Scientist: The target is a bacterial DUF5069 domain-containing protein. Its site is mostly helical, with a few loops and many charged side chains.

Target sequence: MPNVPGLRSPYEAVRGFVYLPRMLDKLRLHARGALHPDFVNNLGKAFDDRCCQYLGIKYDELRIWVLGNPAVTDEEVMVWAEARGRKLSTNDIEIWNGFMTKRGWRDEANEVLLRRLKENALGPEAGVDTMFDYIEVDEGRPARRQAL

Starting minibinder, 93 residues: SDWFAGLSREEKFERLLEFAAEYKENRDIVKDAAHEFIKQMVREGRIEPLPGKEDASVADLLQYLDDNGLIDEFADFFDDFMDNPNKYGVDGR

A model of the two together, with the target as the first chain:
């Protein structure tokens, strides 16, 4: 996978809420022509769509607002999302993080994960048990299980 | 999205091959969609399980579907898949 400067790990969080920083990086990188084409077809879909649905917002509204306010921080995006969608409790954030960081492990996405591992010649030694870990290794970061 | 509007079966086949050849993620999308569609068709008793390997190429998968007369139906499925990958447990990056 080509390196994409400025693209944070899906494990990166704002107020403990994982993935949102990465979603913001993708939409900003795309707007300035710096996002690798491999990412473009899934913008606002897949994990992006799960994130927006969980926050109770629409991806297109987020994109328009963020691009119209280029200096906003991750924290300010969370404040905006709360005002337009739903306010997340600590429990909501824990449930989101649990689902996202374990996606691909003992669930319906495992088949896709296994196909990705095979296609990329990643054996058990890679320590990739989840889609997030696959993204880490594919983008040149260590898998979380390897760090243990 | 009218990905396949006005296309013949053969043109749909070629459009999918061309899309898959452009980028790694496009190839992955077509493979994921084809595997999911084949699973559904097998579950419904309409075709036999894909013979051979889980690492079949896009060309192999599409040929299998064409051999079973399913390219037109797969194109309709793919259109939905592209718009709704979460429905099929495909999360992207």
């Amino acid at each position: 996978m080509p390196n994409v400067p400025g693209l944070r790990s899906p494990y990166e969080a704002v107020r403990g809420f994982v993935y949102l920083p990465r979603m913001l990086d993708k939409l900003r990188l795309h707007a300035r022509g710096a996002l690798h084409p491999d990412f473009v077809n899934n913008l606002g879909k897949a994990f992006d769509d799960r994130c927006c649905q969980y926050l109770g917002i629409k991806y297109d509204e987020l994109r328009i607002w963020v691009l119209g306010n280029p200096a906003v921080t991750d924290e300010e995006v969370m404040v905006w999302a709360e005002a337009r969608g739903r306010k997340l409790s600590t429990n909501d954030i824990e449930i989101w993080n649990g689902f996202m960081t374990k996606r691909g492990w003992r669930d319906e996405a495992n088949e896709v994960l296994l196909r990705r591992l095979k296609e990329n010649a990643l054996g058990p030694e890679a320590g990739v048990d989840t889609m997030f870990d696959y993204i880490e290794v594919d983008e040149g970061r260590p898998a979380r299980r390897q760090a243990l | 999205s009218d990905w396949f509007a006005g296309l013949s079966r053969e043109e749909k086949f070629e459009r999918l091959l061309e899309f898959a050849a452009e980028y790694k993620e496009n190839r992955d999308i077509v493979k994921d969609a084809a595997h999911e569609f084949i699973k559904q068709m097998v579950r419904e008793g309409r075709i036999e399980p894909l013979p051979g390997k889980e690492d079949a190429s896009v060309a192999d998968l599409l040929q299998y579907l064409d051999d079973n007369g399913l390219i037109d139906e797969f194109a309709d499925f793919f259109d939905d898949f592209m718009d709704n990958p979460n429905k099929y447990g495909v999360d992207g990056r």

Colleague: All structures and binding outcomes here are computational predictions, not measurements. Each design alters the template, the best binder so far. Substituted residues are the binder's, and their contact partners are the target's.

Scientist: What about histidine 35 to arginine with aspartate 91 to phenylalanine?

Colleague: His35 rests against Arg115, while Asp91 salt-bridges Arg50 and Arg103 and shares a backbone hydrogen bond with Phe47. The design ranks lower. Phe91 finds hydrophobic partners but loses those bonds, and Arg35 puts positive charge beside Arg115. Either could hurt.

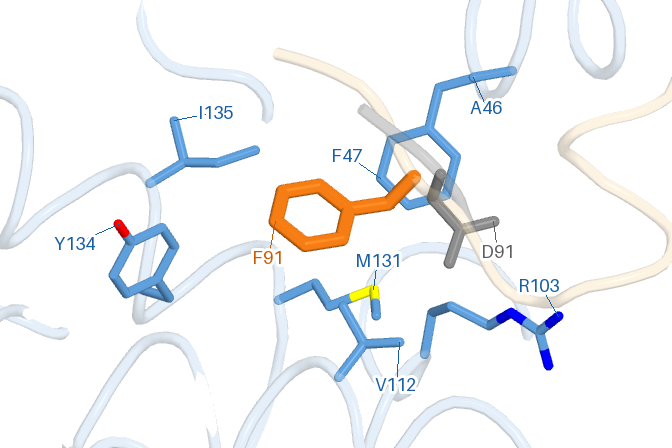
Aspartate 91 (gray) to phenylalanine (orange), with target residues including Phe47, Arg103 and Tyr134 in blue. The close-ups each come from a single predicted structure, whose polar contacts are dashed; the text counts only contacts that most of the models share.

Scientist: And arginine 93 to tyrosine?

Colleague: Arg93, the binder's last residue, touches Met1, Phe39 and Ile135 and salt-bridges Asp138 and Glu139. The calculation disfavors the substitution. Tyrosine keeps the backbone hydrogen bonds to Arg22 and Lys26 but loses both bridges, the likely cost.

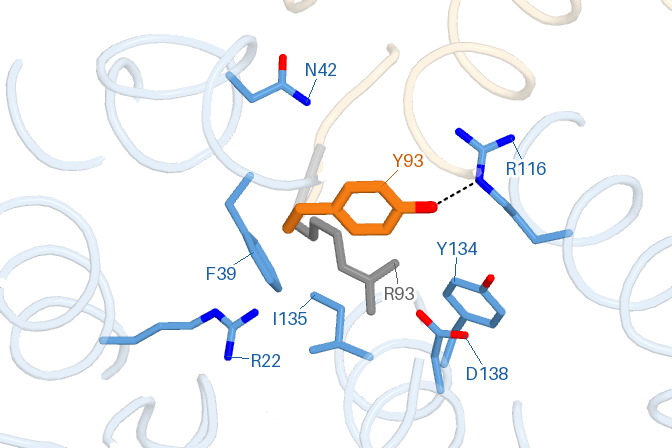
Arginine 93 to tyrosine, near the target's Phe39, Tyr134 and Asp138.

Scientist: Glycine 89 to lysine?

Colleague: This loop glycine grazes Arg103, Glu108, Ala109 and Val112. Lysine ranks lower. It makes only glancing contacts, and the binder's Asn86 loses its hydrogen bond to Arg50, suggesting a disturbed loop.

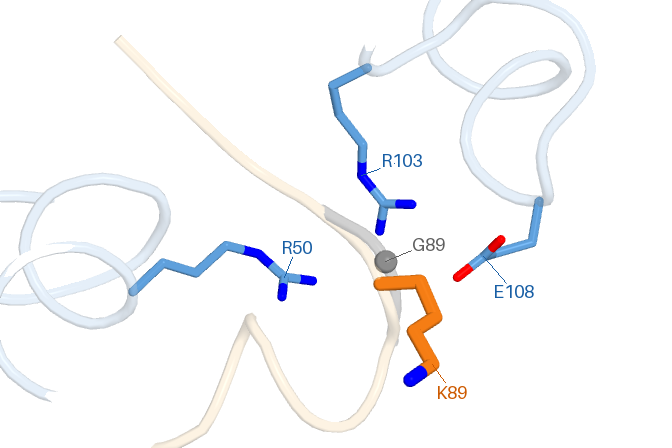
Glycine 89 to lysine, with the target's Arg50, Arg103 and Glu108.

Scientist: How about lysine 24 to leucine with arginine 93 to methionine?

Colleague: Lys24, in helix 2, hydrogen-bonds to Asn120 and, like Arg93, pairs with Asp138. This design ranks far lower. Its position on the target is too uncertain to assign contacts, though removing both positive partners of Asp138 is a plausible cause.

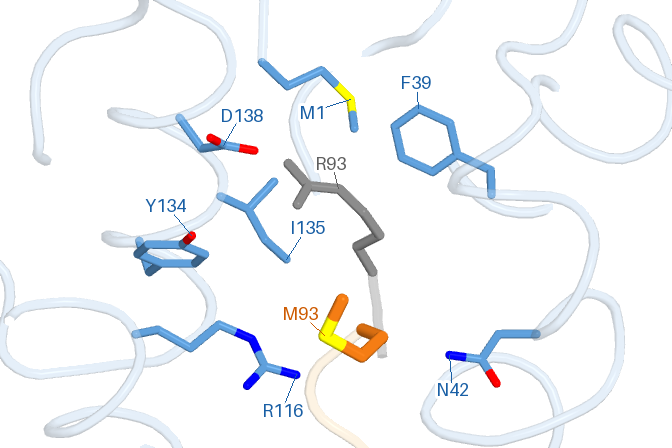
Arginine 93 to methionine, with the target's Phe39, Ile135 and Asp138.

Scientist: Lysine 39 to phenylalanine, plus aspartate 55 to glycine?

Colleague: Lys39, in helix 2, salt-bridges Glu111, and loop residue Asp55 lies against Lys118. The pair is disfavored. Phe39 finds no lasting partner and Gly55 only brushes Lys118, so either loss may matter.

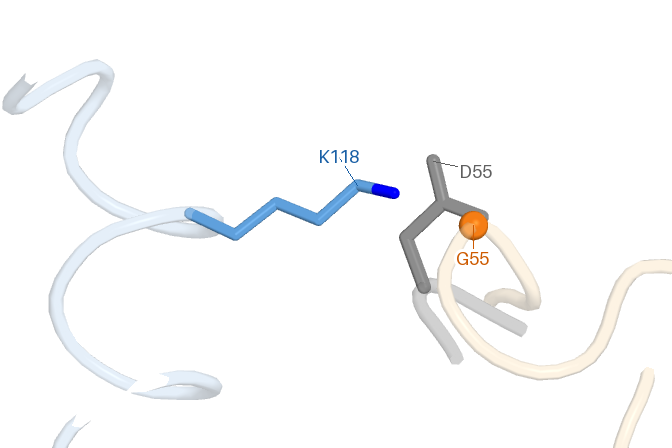
Aspartate 55 to glycine, beside the target's Lys118.

Scientist: What does aspartate 28 to tyrosine do?

Colleague: Asp28, in helix 2, salt-bridges Arg116. The design ranks higher and becomes the template. Tyr28 lies against Arg116 and Glu119 and hydrogen-bonds to Asn120, which the binder's Lys24 releases. The ring's broader packing probably outweighs the lost bridge.

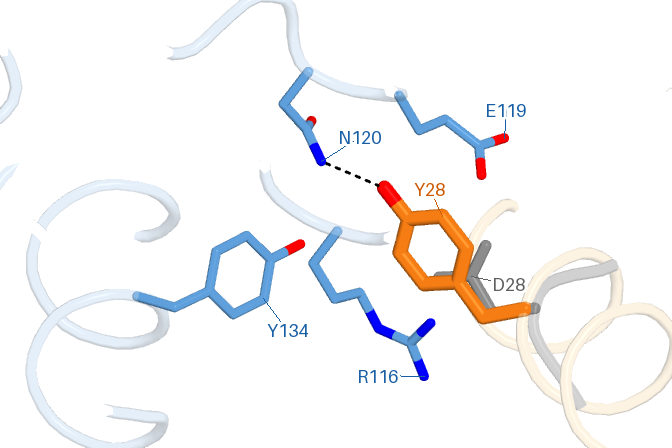
Aspartate 28 to tyrosine, with the target's Arg116, Glu119 and Asn120.

Scientist: Glutamate 14 to lysine together with lysine 24 to arginine?

Colleague: Glu14, in helix 1, has no stable target partner. Lys24 pairs with Asp138 and bonds through its backbone to Asp38. The calculation favors this design, and both substitutions carry forward. Arg24 keeps those bonds and also reaches Met1, while Lys14 remains unengaged. The added packing may help, but the two effects cannot be separated.

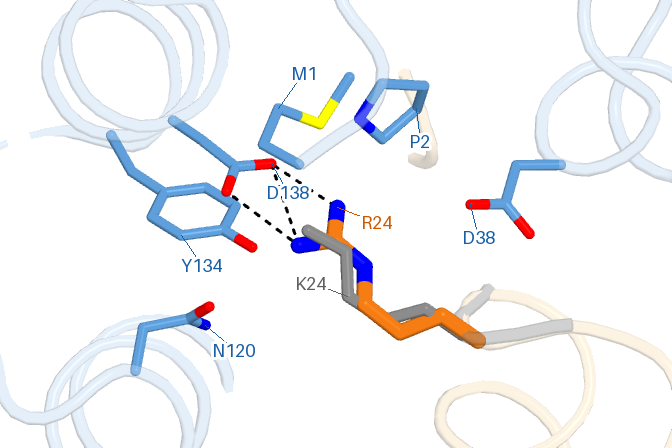
Lysine 24 to arginine, with the target's Met1, Asp38 and Asp138.

Scientist: And lysine 53 to methionine?

Colleague: Lys53 sits in a loop without consistently touching the target. Methionine ranks higher and joins the template. It finds no partner either. The binder's His35 gains a hydrogen bond to Arg115, but the contacts offer no direct explanation.

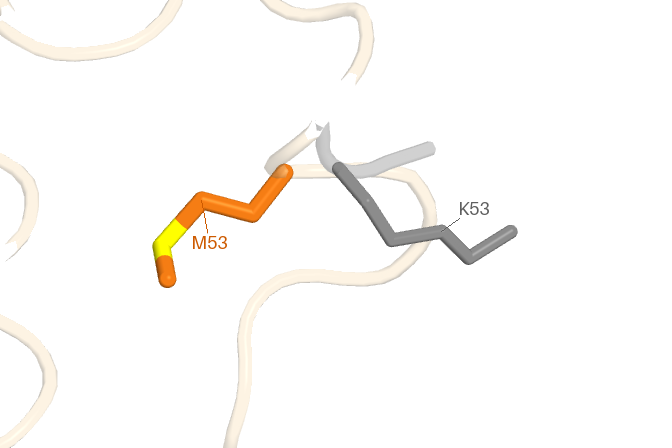
Lysine 53 to methionine, with no target residue near enough to show.

Scientist: Arginine 93 to lysine?

Colleague: Arg93 still bridges Asp138 and Glu139. The ranking is about level, so the template keeps arginine. Lysine preserves both bridges and the packing, suggesting that either long, positive side chain serves.

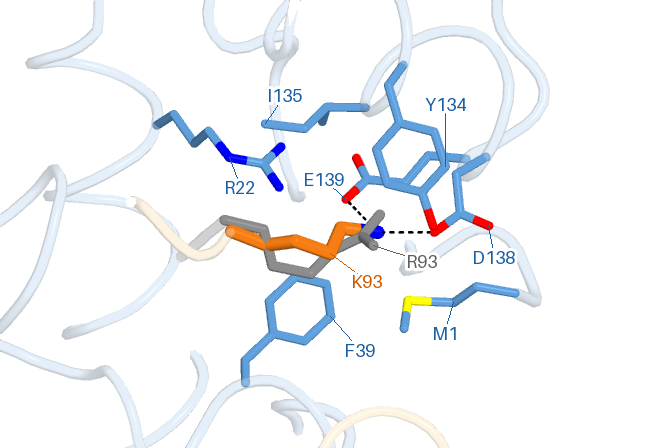
Arginine 93 to lysine, with the target's Phe39, Asp138 and Glu139.

Scientist: What of aspartate 83 to serine with arginine 93 to serine?

Colleague: Asp83, in helix 4, skims Lys45, while Arg93 holds the acidic pair. This combination ranks lower. Ser83 still skims Lys45, whereas Ser93 touches Asn42 and gives up arginine's bridges and hydrophobic contacts. That is the likelier cause, though neither substitution is tested alone.

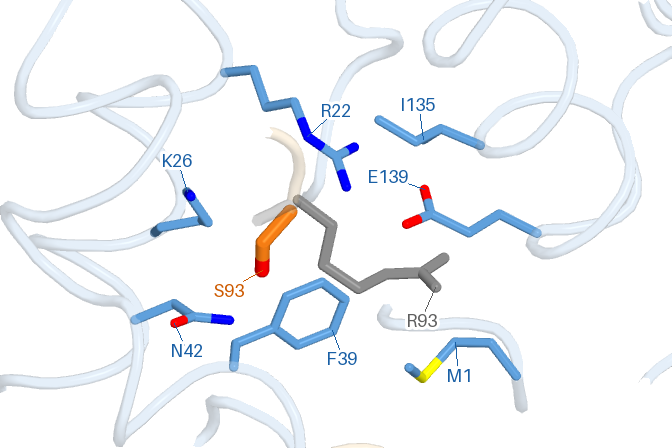
Arginine 93 to serine, with the target's Arg22, Lys26 and Asn42.

Scientist: Aspartate 32 to tyrosine?

Colleague: Asp32, in helix 2, pairs with both Arg115 and Arg116. The calculation strongly disfavors this one. Tyr32 settles against Val112 with neither bridge. Those adjacent arginines apparently need an acidic partner, perhaps especially with the binder's Asp28 already replaced.

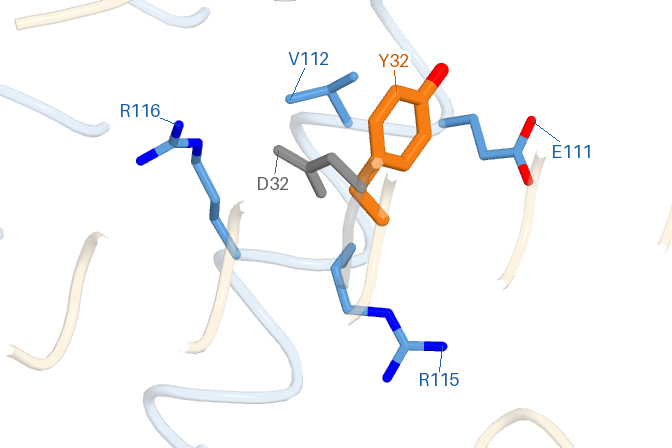
Aspartate 32 to tyrosine, with the target's Val112, Arg115 and Arg116.

Scientist: How does arginine 24 to glutamate fare?

Colleague: In the current template, the Arg24 side chain touches Met1, hydrogen-bonds to Asn120 and salt-bridges Asp138. Glutamate ranks far lower. It loses these contacts and brings negative charge close to Asp38, probably adding repulsion.

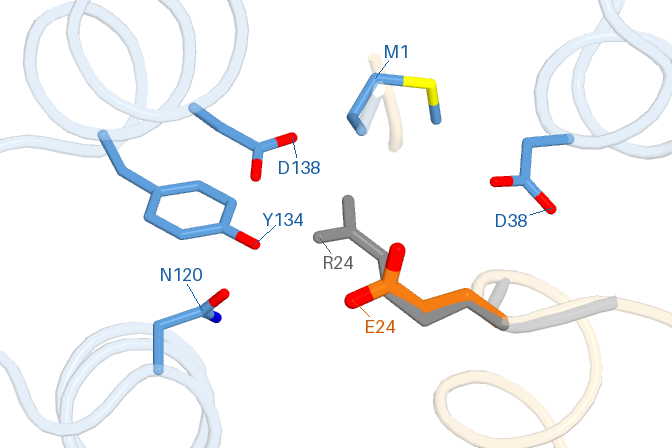
Arginine 24 to glutamate, with the target's Asp38, Asn120 and Asp138.

Scientist: And arginine 24 to tyrosine?

Colleague: Arginine starts with the same partners, Met1, Asn120 and Asp138. Tyrosine is also heavily disfavored. Only the backbone bond to Asp38 survives, so losing arginine's contacts seems costly even without repulsion.

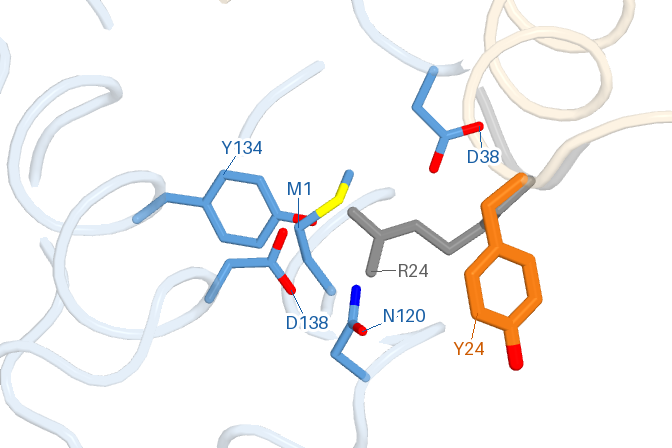
Arginine 24 to tyrosine, with the target's Met1, Asp38 and Asp138.

Scientist: Arginine 24 to alanine with arginine 93 to histidine?

Colleague: Both arginines salt-bridge Asp138. The design ranks far below the template. Ala24 retains just its backbone bond, while His93 packs widely and hydrogen-bonds to Asp138 but forms no salt bridge. Losing charge at both positions is the likely problem.

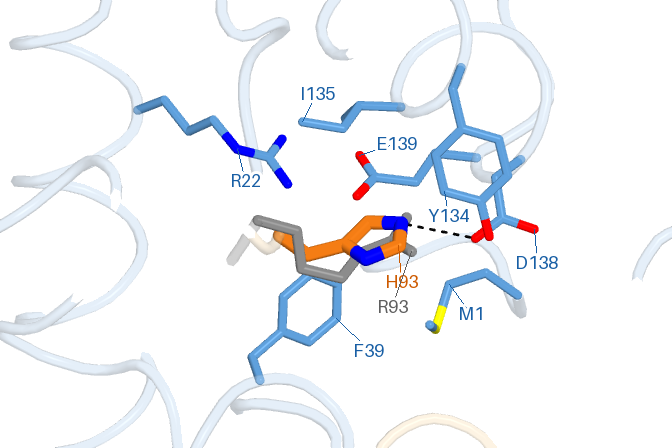
Arginine 93 to histidine, with the target's Phe39, Asp138 and Glu139.

Scientist: Glutamate 25 to methionine with glycine 89 to phenylalanine?

Colleague: Glu25, in helix 2, contacts Asp38 and sits near the similarly charged Asp138, while Gly89 grazes Arg103, Glu108 and Ala109. The calculation disfavors the pair. Met25 keeps the Asp38 contacts and Phe89 meets Glu108, but the binder's Asn86 and Asp91 lose hydrogen bonds to Arg50 and Phe47, respectively. Disturbing that loop may outweigh any relief of repulsion.

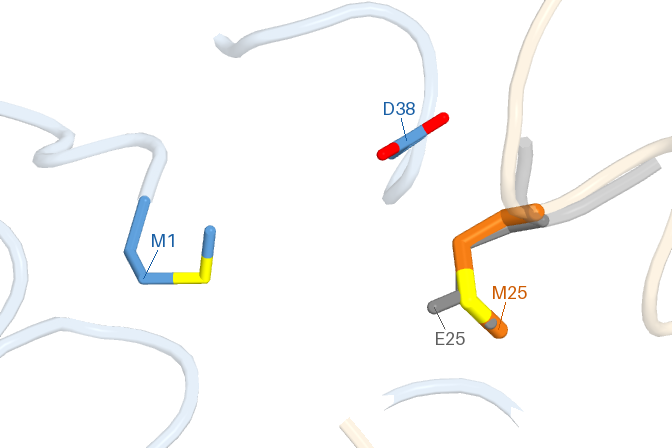
Glutamate 25 to methionine, with the target's Met1 and Asp38.

Scientist: Which design is best overall?

Colleague: The one combining glutamate 14 to lysine, lysine 24 to arginine, aspartate 28 to tyrosine and lysine 53 to methionine. It ranks far higher than the start, with a confidently predicted interface.

Final sequence: SDWFAGLSREEKFKRLLEFAAEYRENRYIVKDAAHEFIKQMVREGRIEPLPGMEDASVADLLQYLDDNGLIDEFADFFDDFMDNPNKYGVDGR

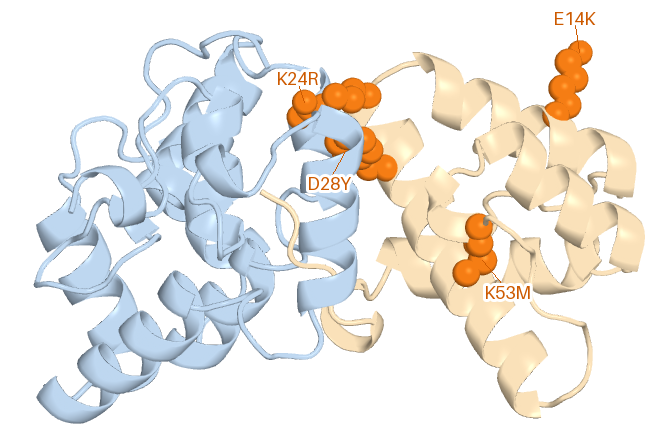
The final complex, with the target pale blue, the binder pale orange and the substituted side chains as orange spheres.

Scientist: So what does this target want from a binder?

Colleague: The predictions favor matched charges along the binder's helix 2 and terminal loop. Long, positive side chains suit the target's Asp138 and Glu139 region: arginine at binder position 24, and arginine or lysine at 93. Aspartate at 32 suits the target's Arg115 and Arg116, whereas position 28 does better with tyrosine's packing and hydrogen bond. Methionine at 53 is favored for unclear reasons.

The predictions disfavor removing the charge at 24, 32 or 93, or reversing it at 24. They also favor keeping the binder's Gly89 and, less certainly because they change only in pairs, its His35, Lys39, Asp55 and Asp91. Trading a salt bridge for an aromatic ring pays only at position 28 among these designs.